Fitting a minibinder to an acyl carrier protein

The surface covered by this binder was a largely helical patch on an acyl carrier protein from Lactobacillaceae, where isoleucine, valine and leucine side chains lay among aspartates and glutamates. Nothing was measured in a lab: every structure and every outcome was a computed prediction.

The target sequence was: MEKWKKKAIYDRVVTIVTDHFELEPEKVTGDLNFLTDIDADSIDFVELVLEMEDEFGAEISDEAAETLVTINSTVDYIYNHQSK

The 88-residue starting binder was: SMSLEDIGEALARVVADLKEYQDVPEAYPGLIATFEALQAELQAKEARVPAMSGEDQLEWDRLRRHVGAHLRFARFQNEMFEEAAANQ

The predicted pose of the binder on its target:
Amino acid sequence: MEKWKKKAIYDRVVTIVTDHFELEPEKVTGDLNFLTDIDADSIDFVELVLEMEDEFGAEISDEAAETLVTINSTVDYIYNHQSK
Amino acid sequence: SMSLEDIGEALARVVADLKEYQDVPEAYPGLIATFEALQAELQAKEARVPAMSGEDQLEWDRLRRHVGAHLRFARFQNEMFEEAAANQ
């Protein structure tokens, strides 16, 4: 299983985010903003990015991580930067 | 020297400490020193990584990323605390 389909990435990202922040998955949308819609501190965000990398086999540079502020933008990044 | 399993266990403990003491400036020198020691342990293994099992190569890389990210965070937070103290 070397490549993820976008829907599968979305579902797993929602699971990771909702488990980390104890949110109800059915109330989460793709435009959920980690900075404005959840009161995430900086260490939460660091660990969230690490969990994404672990799960998807993607490497997310510190610069790229600063642009991943919603579920949708995170899904799009992972989808487009998957290893073969 | 530490095994990858030992490094993983030590990392989990220092991360828990970082979360517990993240607003305690006096904790940061010790936290940083611990992350630096774990990073050094991982760096010492780097030349041997190509000879490891595929599973161990993935774990070494995971630990390297986790230690590095938490160390950068801890250093940044410590600098912010030192700047705040200097401005009082």

The binder's third helix supplied most of the starting contacts, joined by Lys19 from its first helix. Each mutant was made from the best design so far, the incumbent, and compared with it.

Once R62E, A69I and F73V were introduced in the third helix, the predicted interaction weakened. The binder's Arg62 had rested against the target's Asp54, Ala69 against Leu50, and Phe73 against Ser42, Ile43 and Val46. The mutant could not be placed reliably. A glutamate near Asp54 might have been repelled, but no single change could be blamed.

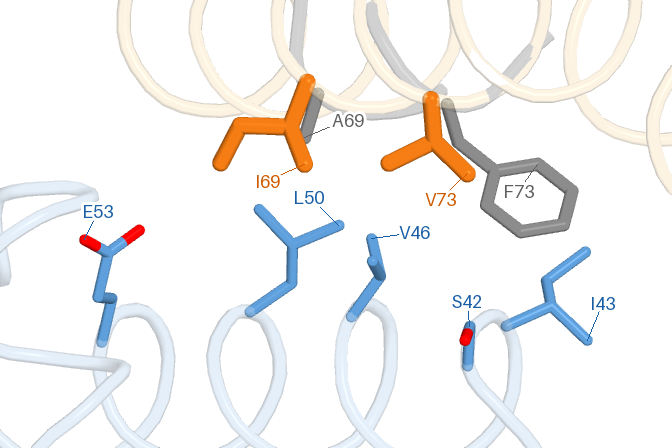
F73V and A69I are overlaid on the earlier pose, with old side chains gray, new ones orange, and target residues including Ile43, Val46 and Leu50 blue. In every panel, a dashed line is a polar contact in that particular model; the text follows the consensus of the predictions, so the two can differ.

With H70Y introduced, the predicted affinity rose sharply. His70, in the third helix, had hydrogen-bonded to the target's Glu47. Tyrosine kept that bond while lying against Val46, Glu47 and Leu50, and the binder's Gln22 gained contact with the target's Ile43. The larger ring presumably buried more hydrophobic surface. This mutant became the incumbent.

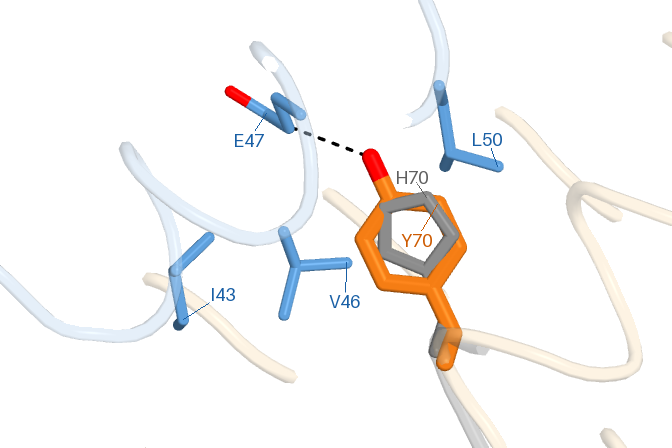
H70Y is shown with the target's Ile43, Val46, Glu47 and Leu50.

For K19V, H66L and R72H, the affinity prediction was a steep decline from the incumbent. The binder's Lys19 and Arg72 had formed salt bridges with the target's Glu47 and Asp62, respectively, and His66 had hydrogen-bonded to Asp54. No dependable pose emerged, so the loss of partners for those acids was only a plausible explanation.

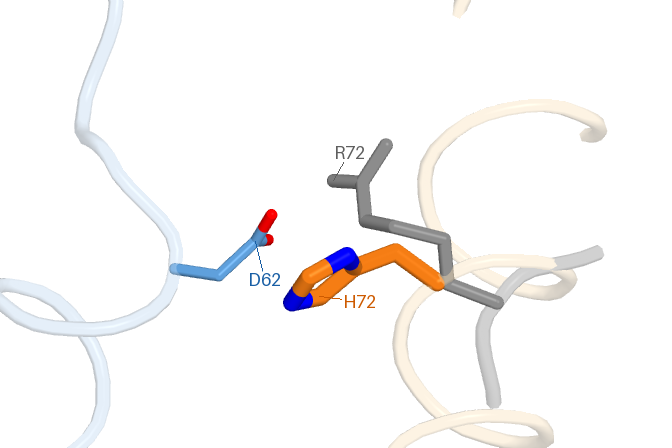
R72H is shown with the target's Asp62.

When Q22R was made, binding was predicted to be comparable. In this binder loop, glutamine had touched the target's Ile43. Arginine did so too, adding a salt bridge to Asp41 and a hydrogen bond to Ser42. The contacts did not explain the lack of gain, and the incumbent stayed.

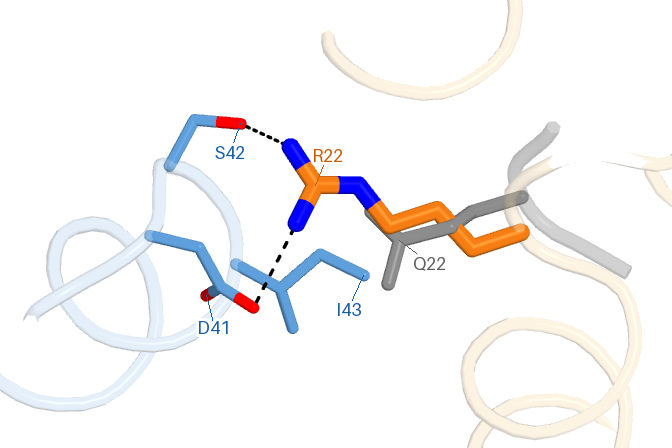
Q22R is shown beside the target's Asp41, Ser42 and Ile43.

Consider R65N, H66N and Y70E, which made modelled binding much worse. The binder's Arg65 had paired with the target's Glu53 and Asp54, His66 had bonded to Asp54, and Tyr70 had covered Val46 and Leu50. The mutant's placement was uncertain, but removing a positive charge and trading a ring for an acid near Glu47 probably suited this surface poorly.

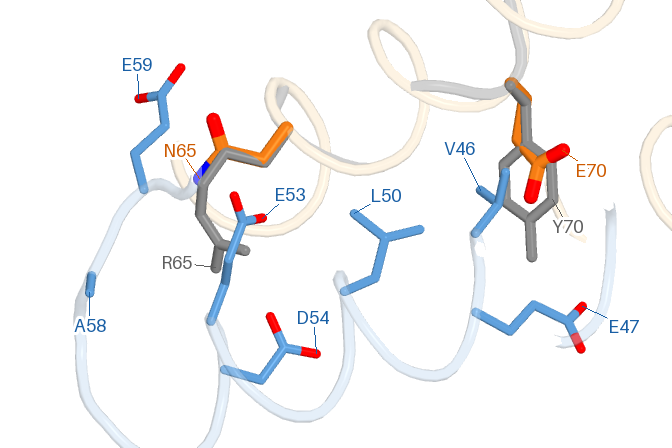
R65N and Y70E are overlaid on the earlier pose near the target's Val46, Glu47, Leu50, Glu53 and Asp54.

Once Q22R, Y70W and E83A were introduced, the computed interaction strengthened. The binder's Arg22 formed a salt bridge with the target's Asp41. Trp70 gave up tyrosine's hydrogen bond but kept its packing and reached the target's Ile43 as well. Position 83, further along the third helix, had no consistent contact before or after. Since Q22R alone had done little, the broader ring was a tempting explanation, though no mutant isolated it. All three changes were carried forward.

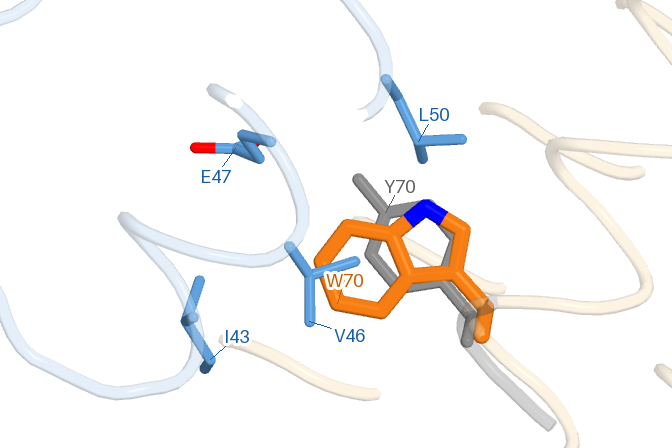
Y70W is shown with the target's Ile43, Val46, Glu47 and Leu50.

With R62V, R65H and R72P introduced, the expected affinity fell a long way. The binder's Val62 only grazed the target's Asp54, His65 touched Glu53 without the former salt bridges, and Pro72 let go of Asp62. Even the unchanged Arg64 lost its bridge to the target's Glu59. Both the missing charges and a proline within the helix could have contributed.

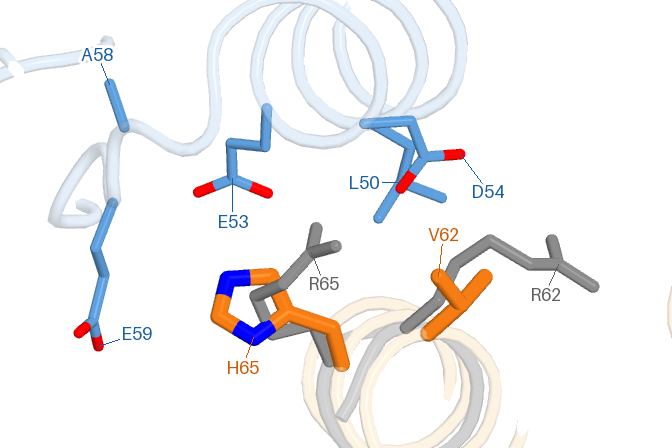
R65H and R62V are shown near the target's Glu53, Asp54 and Glu59.

For A69R, the affinity prediction was an improvement over the incumbent. Alanine had reached only the target's Leu50. Arginine lay along Val46, Val49 and Leu50, formed salt bridges with Glu53 and Asp62, and hydrogen-bonded to the backbone of Ile60. Its hydrocarbon stem and charged tip apparently matched a spot where hydrophobic and acidic residues met. This mutant took over as the incumbent.

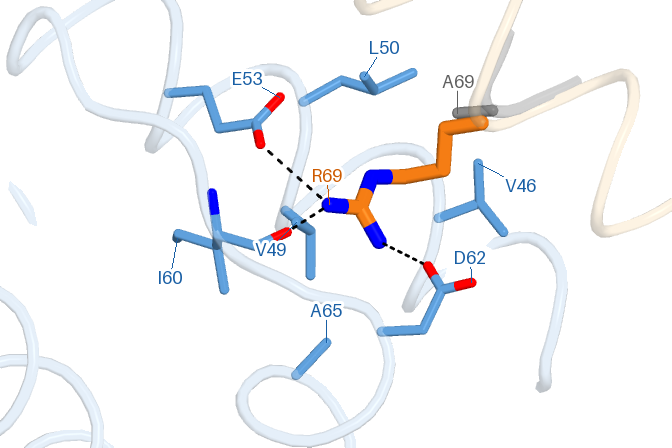
A69R is shown among the target's Val46, Val49, Leu50, Glu53, Ile60 and Asp62.

When K19T, R72L and F73V were made, binding was predicted to be far poorer. The changes removed the positive partners of the target's Glu47 and Asp62, along with the ring covering Ser42, Ile43 and Val46. Any of these losses could have mattered, and there was no trustworthy pose in which to examine the replacements.

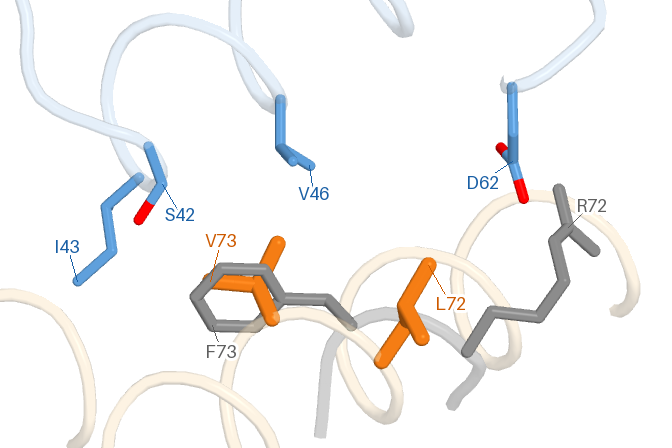
F73V and R72L are shown with the target's Ser42, Ile43, Val46 and Asp62.

Consider F73P, which greatly worsened predicted binding. Where phenylalanine had spanned the target's Ser42, Ile43 and Val46, proline met only Val46. The binder's Arg64 also lost its salt bridge, and Arg65 and His66 lost some packing. Proline lacks the backbone hydrogen that a helix normally uses, so the cost may have reflected distortion as well as the missing ring.

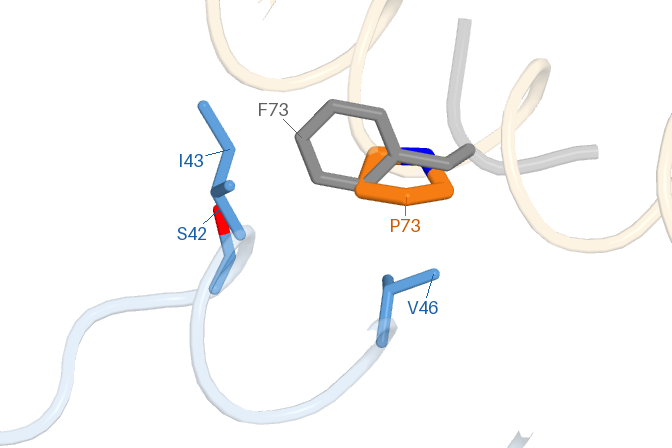
F73P is shown beside the target's Ser42, Ile43 and Val46.

Once E5R was introduced, the modelled interaction persisted essentially unaltered. Neither side chain at this first-helix position made lasting contact with the target. Extra positive charge away from the interface seemed to offer little, and the change was not kept.

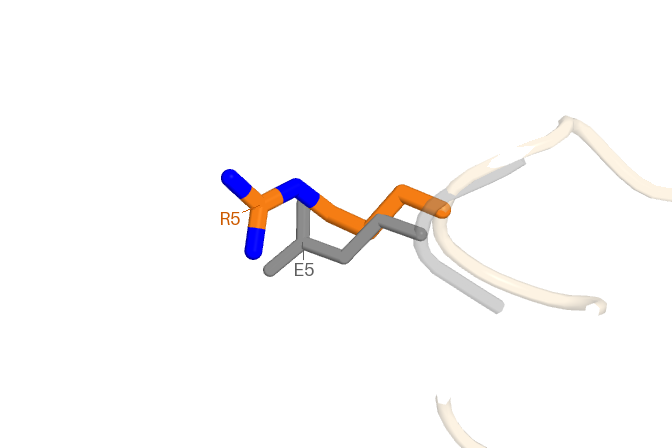
E5R is shown with no target residue close enough to draw.

With R69L introduced, the predicted affinity fell. Leucine still lay against the target's Val46, Val49 and Leu50, but could not bond to Glu53, Asp62 or the Ile60 backbone. Because the hydrophobic partners stayed the same, this comparison suggested that arginine's charged tip was an important part of its advantage.

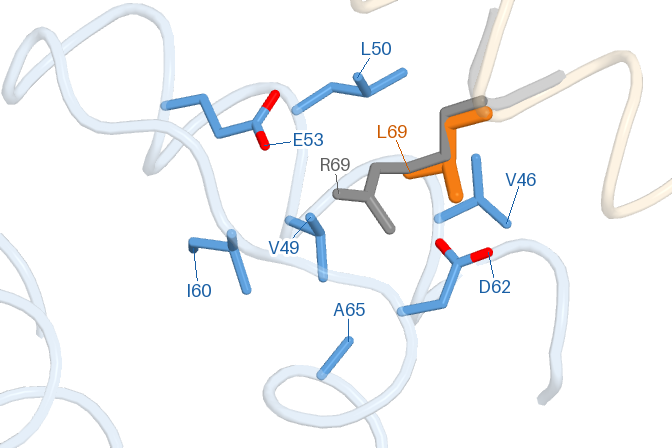
R69L is shown among the target's Val46, Val49, Leu50, Glu53 and Asp62.

For R72S, the affinity prediction was a decline from the incumbent. The binder's Arg72 had leaned on the target's Asp62 and formed a salt bridge with it, whereas the short, neutral serine found no stable partner. Earlier changes here had come in groups, so this one gave more direct evidence that the pairing mattered.

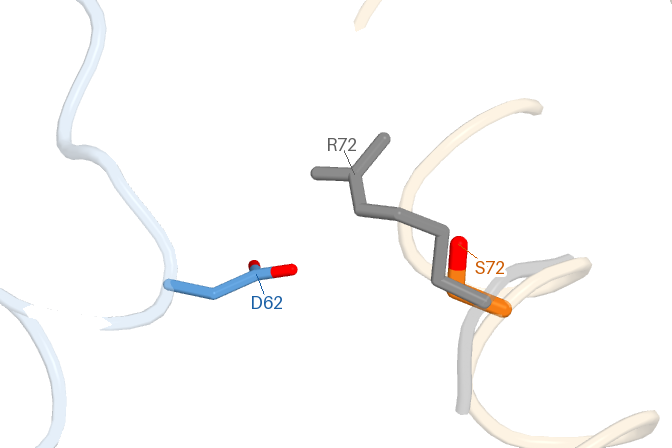
R72S is shown with the target's Asp62.

When R22Q, R69A and A83R were made, binding was expected to be poorer. The binder's Gln22 kept the target's Ile43 but lost Asp41, Ala69 retreated to Leu50 alone, and position 83 still had no regular contact. The earlier single changes pointed to the loss of Arg69 as the likeliest cause.

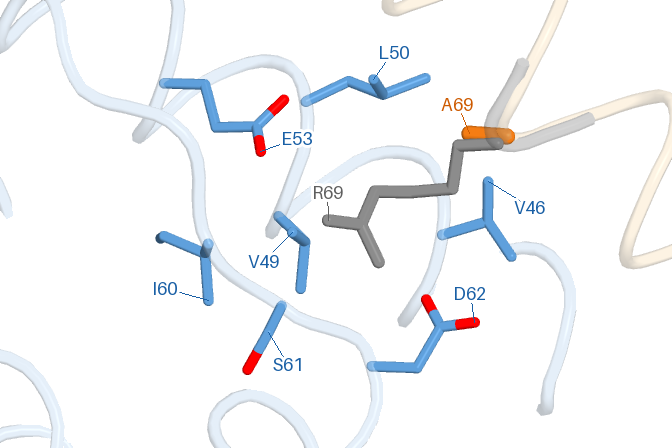
R69A is shown near the target's Val46, Val49, Leu50, Glu53 and Asp62.

Consider R69T, which worsened computed binding. Threonine retained only the contact with the target's Leu50, and the binder's Arg72 also stopped packing against Asp62. Although polar, threonine was uncharged and presumably too short to reach the groups that arginine had engaged.

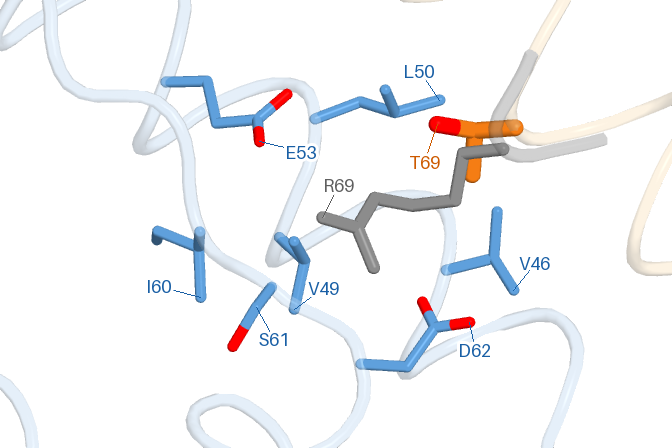
R69T is shown with the target's Val46, Leu50, Glu53, Ile60 and Asp62.

Once R69I was introduced, the predicted interaction weakened greatly. Isoleucine touched the target's Val46 and Leu50 but lost Val49 and all of arginine's polar bonds. That loss fitted the other replacements here, although the contacts did not explain why this drop was larger.

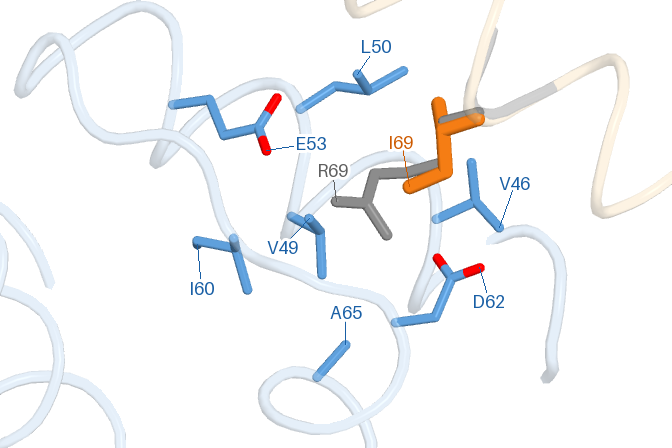
R69I is shown among the target's Val46, Val49, Leu50, Glu53 and Asp62.

The best design overall was therefore the incumbent established by A69R. It differed from the start by Q22R, A69R, H70W and E83A, had a confidently modelled interface, and was predicted to bind far better.

Its sequence was: SMSLEDIGEALARVVADLKEYRDVPEAYPGLIATFEALQAELQAKEARVPAMSGEDQLEWDRLRRHVGRWLRFARFQNEMFEAAAANQ

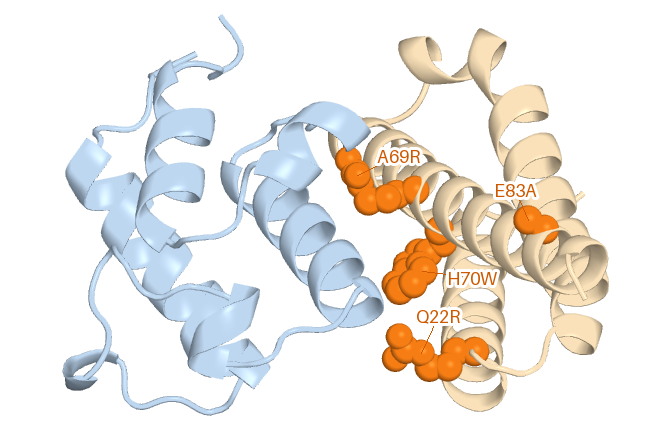
The whole final complex is shown with the target pale blue, the binder pale orange, and side chains that differ from the start as orange spheres.

So what did this target want from a binder? Over its hydrophobic Ile43, Val46 and Leu50, the predictions favored large aromatic side chains: tyrosine or tryptophan at binder position 70, with tryptophan in the best design, and phenylalanine at 73. At 69 they favored arginine, long enough to cross hydrophobic surface and deliver a charge to the target's Glu53 and Asp62.

Around that core, they favored positive or hydrogen-bonding partners for the target's acids. The binder's Arg72 had support from a single change, while Lys19, Arg62, Arg65 and His66 were tested only in groups, and Arg64 was never varied. Arginine at 22 or 5 made little difference alone. The predictions argued against stripping positive charges from the interface, putting acids opposite the target's acids, placing proline in the third helix, and settling for a shorter, uncharged side chain at 69.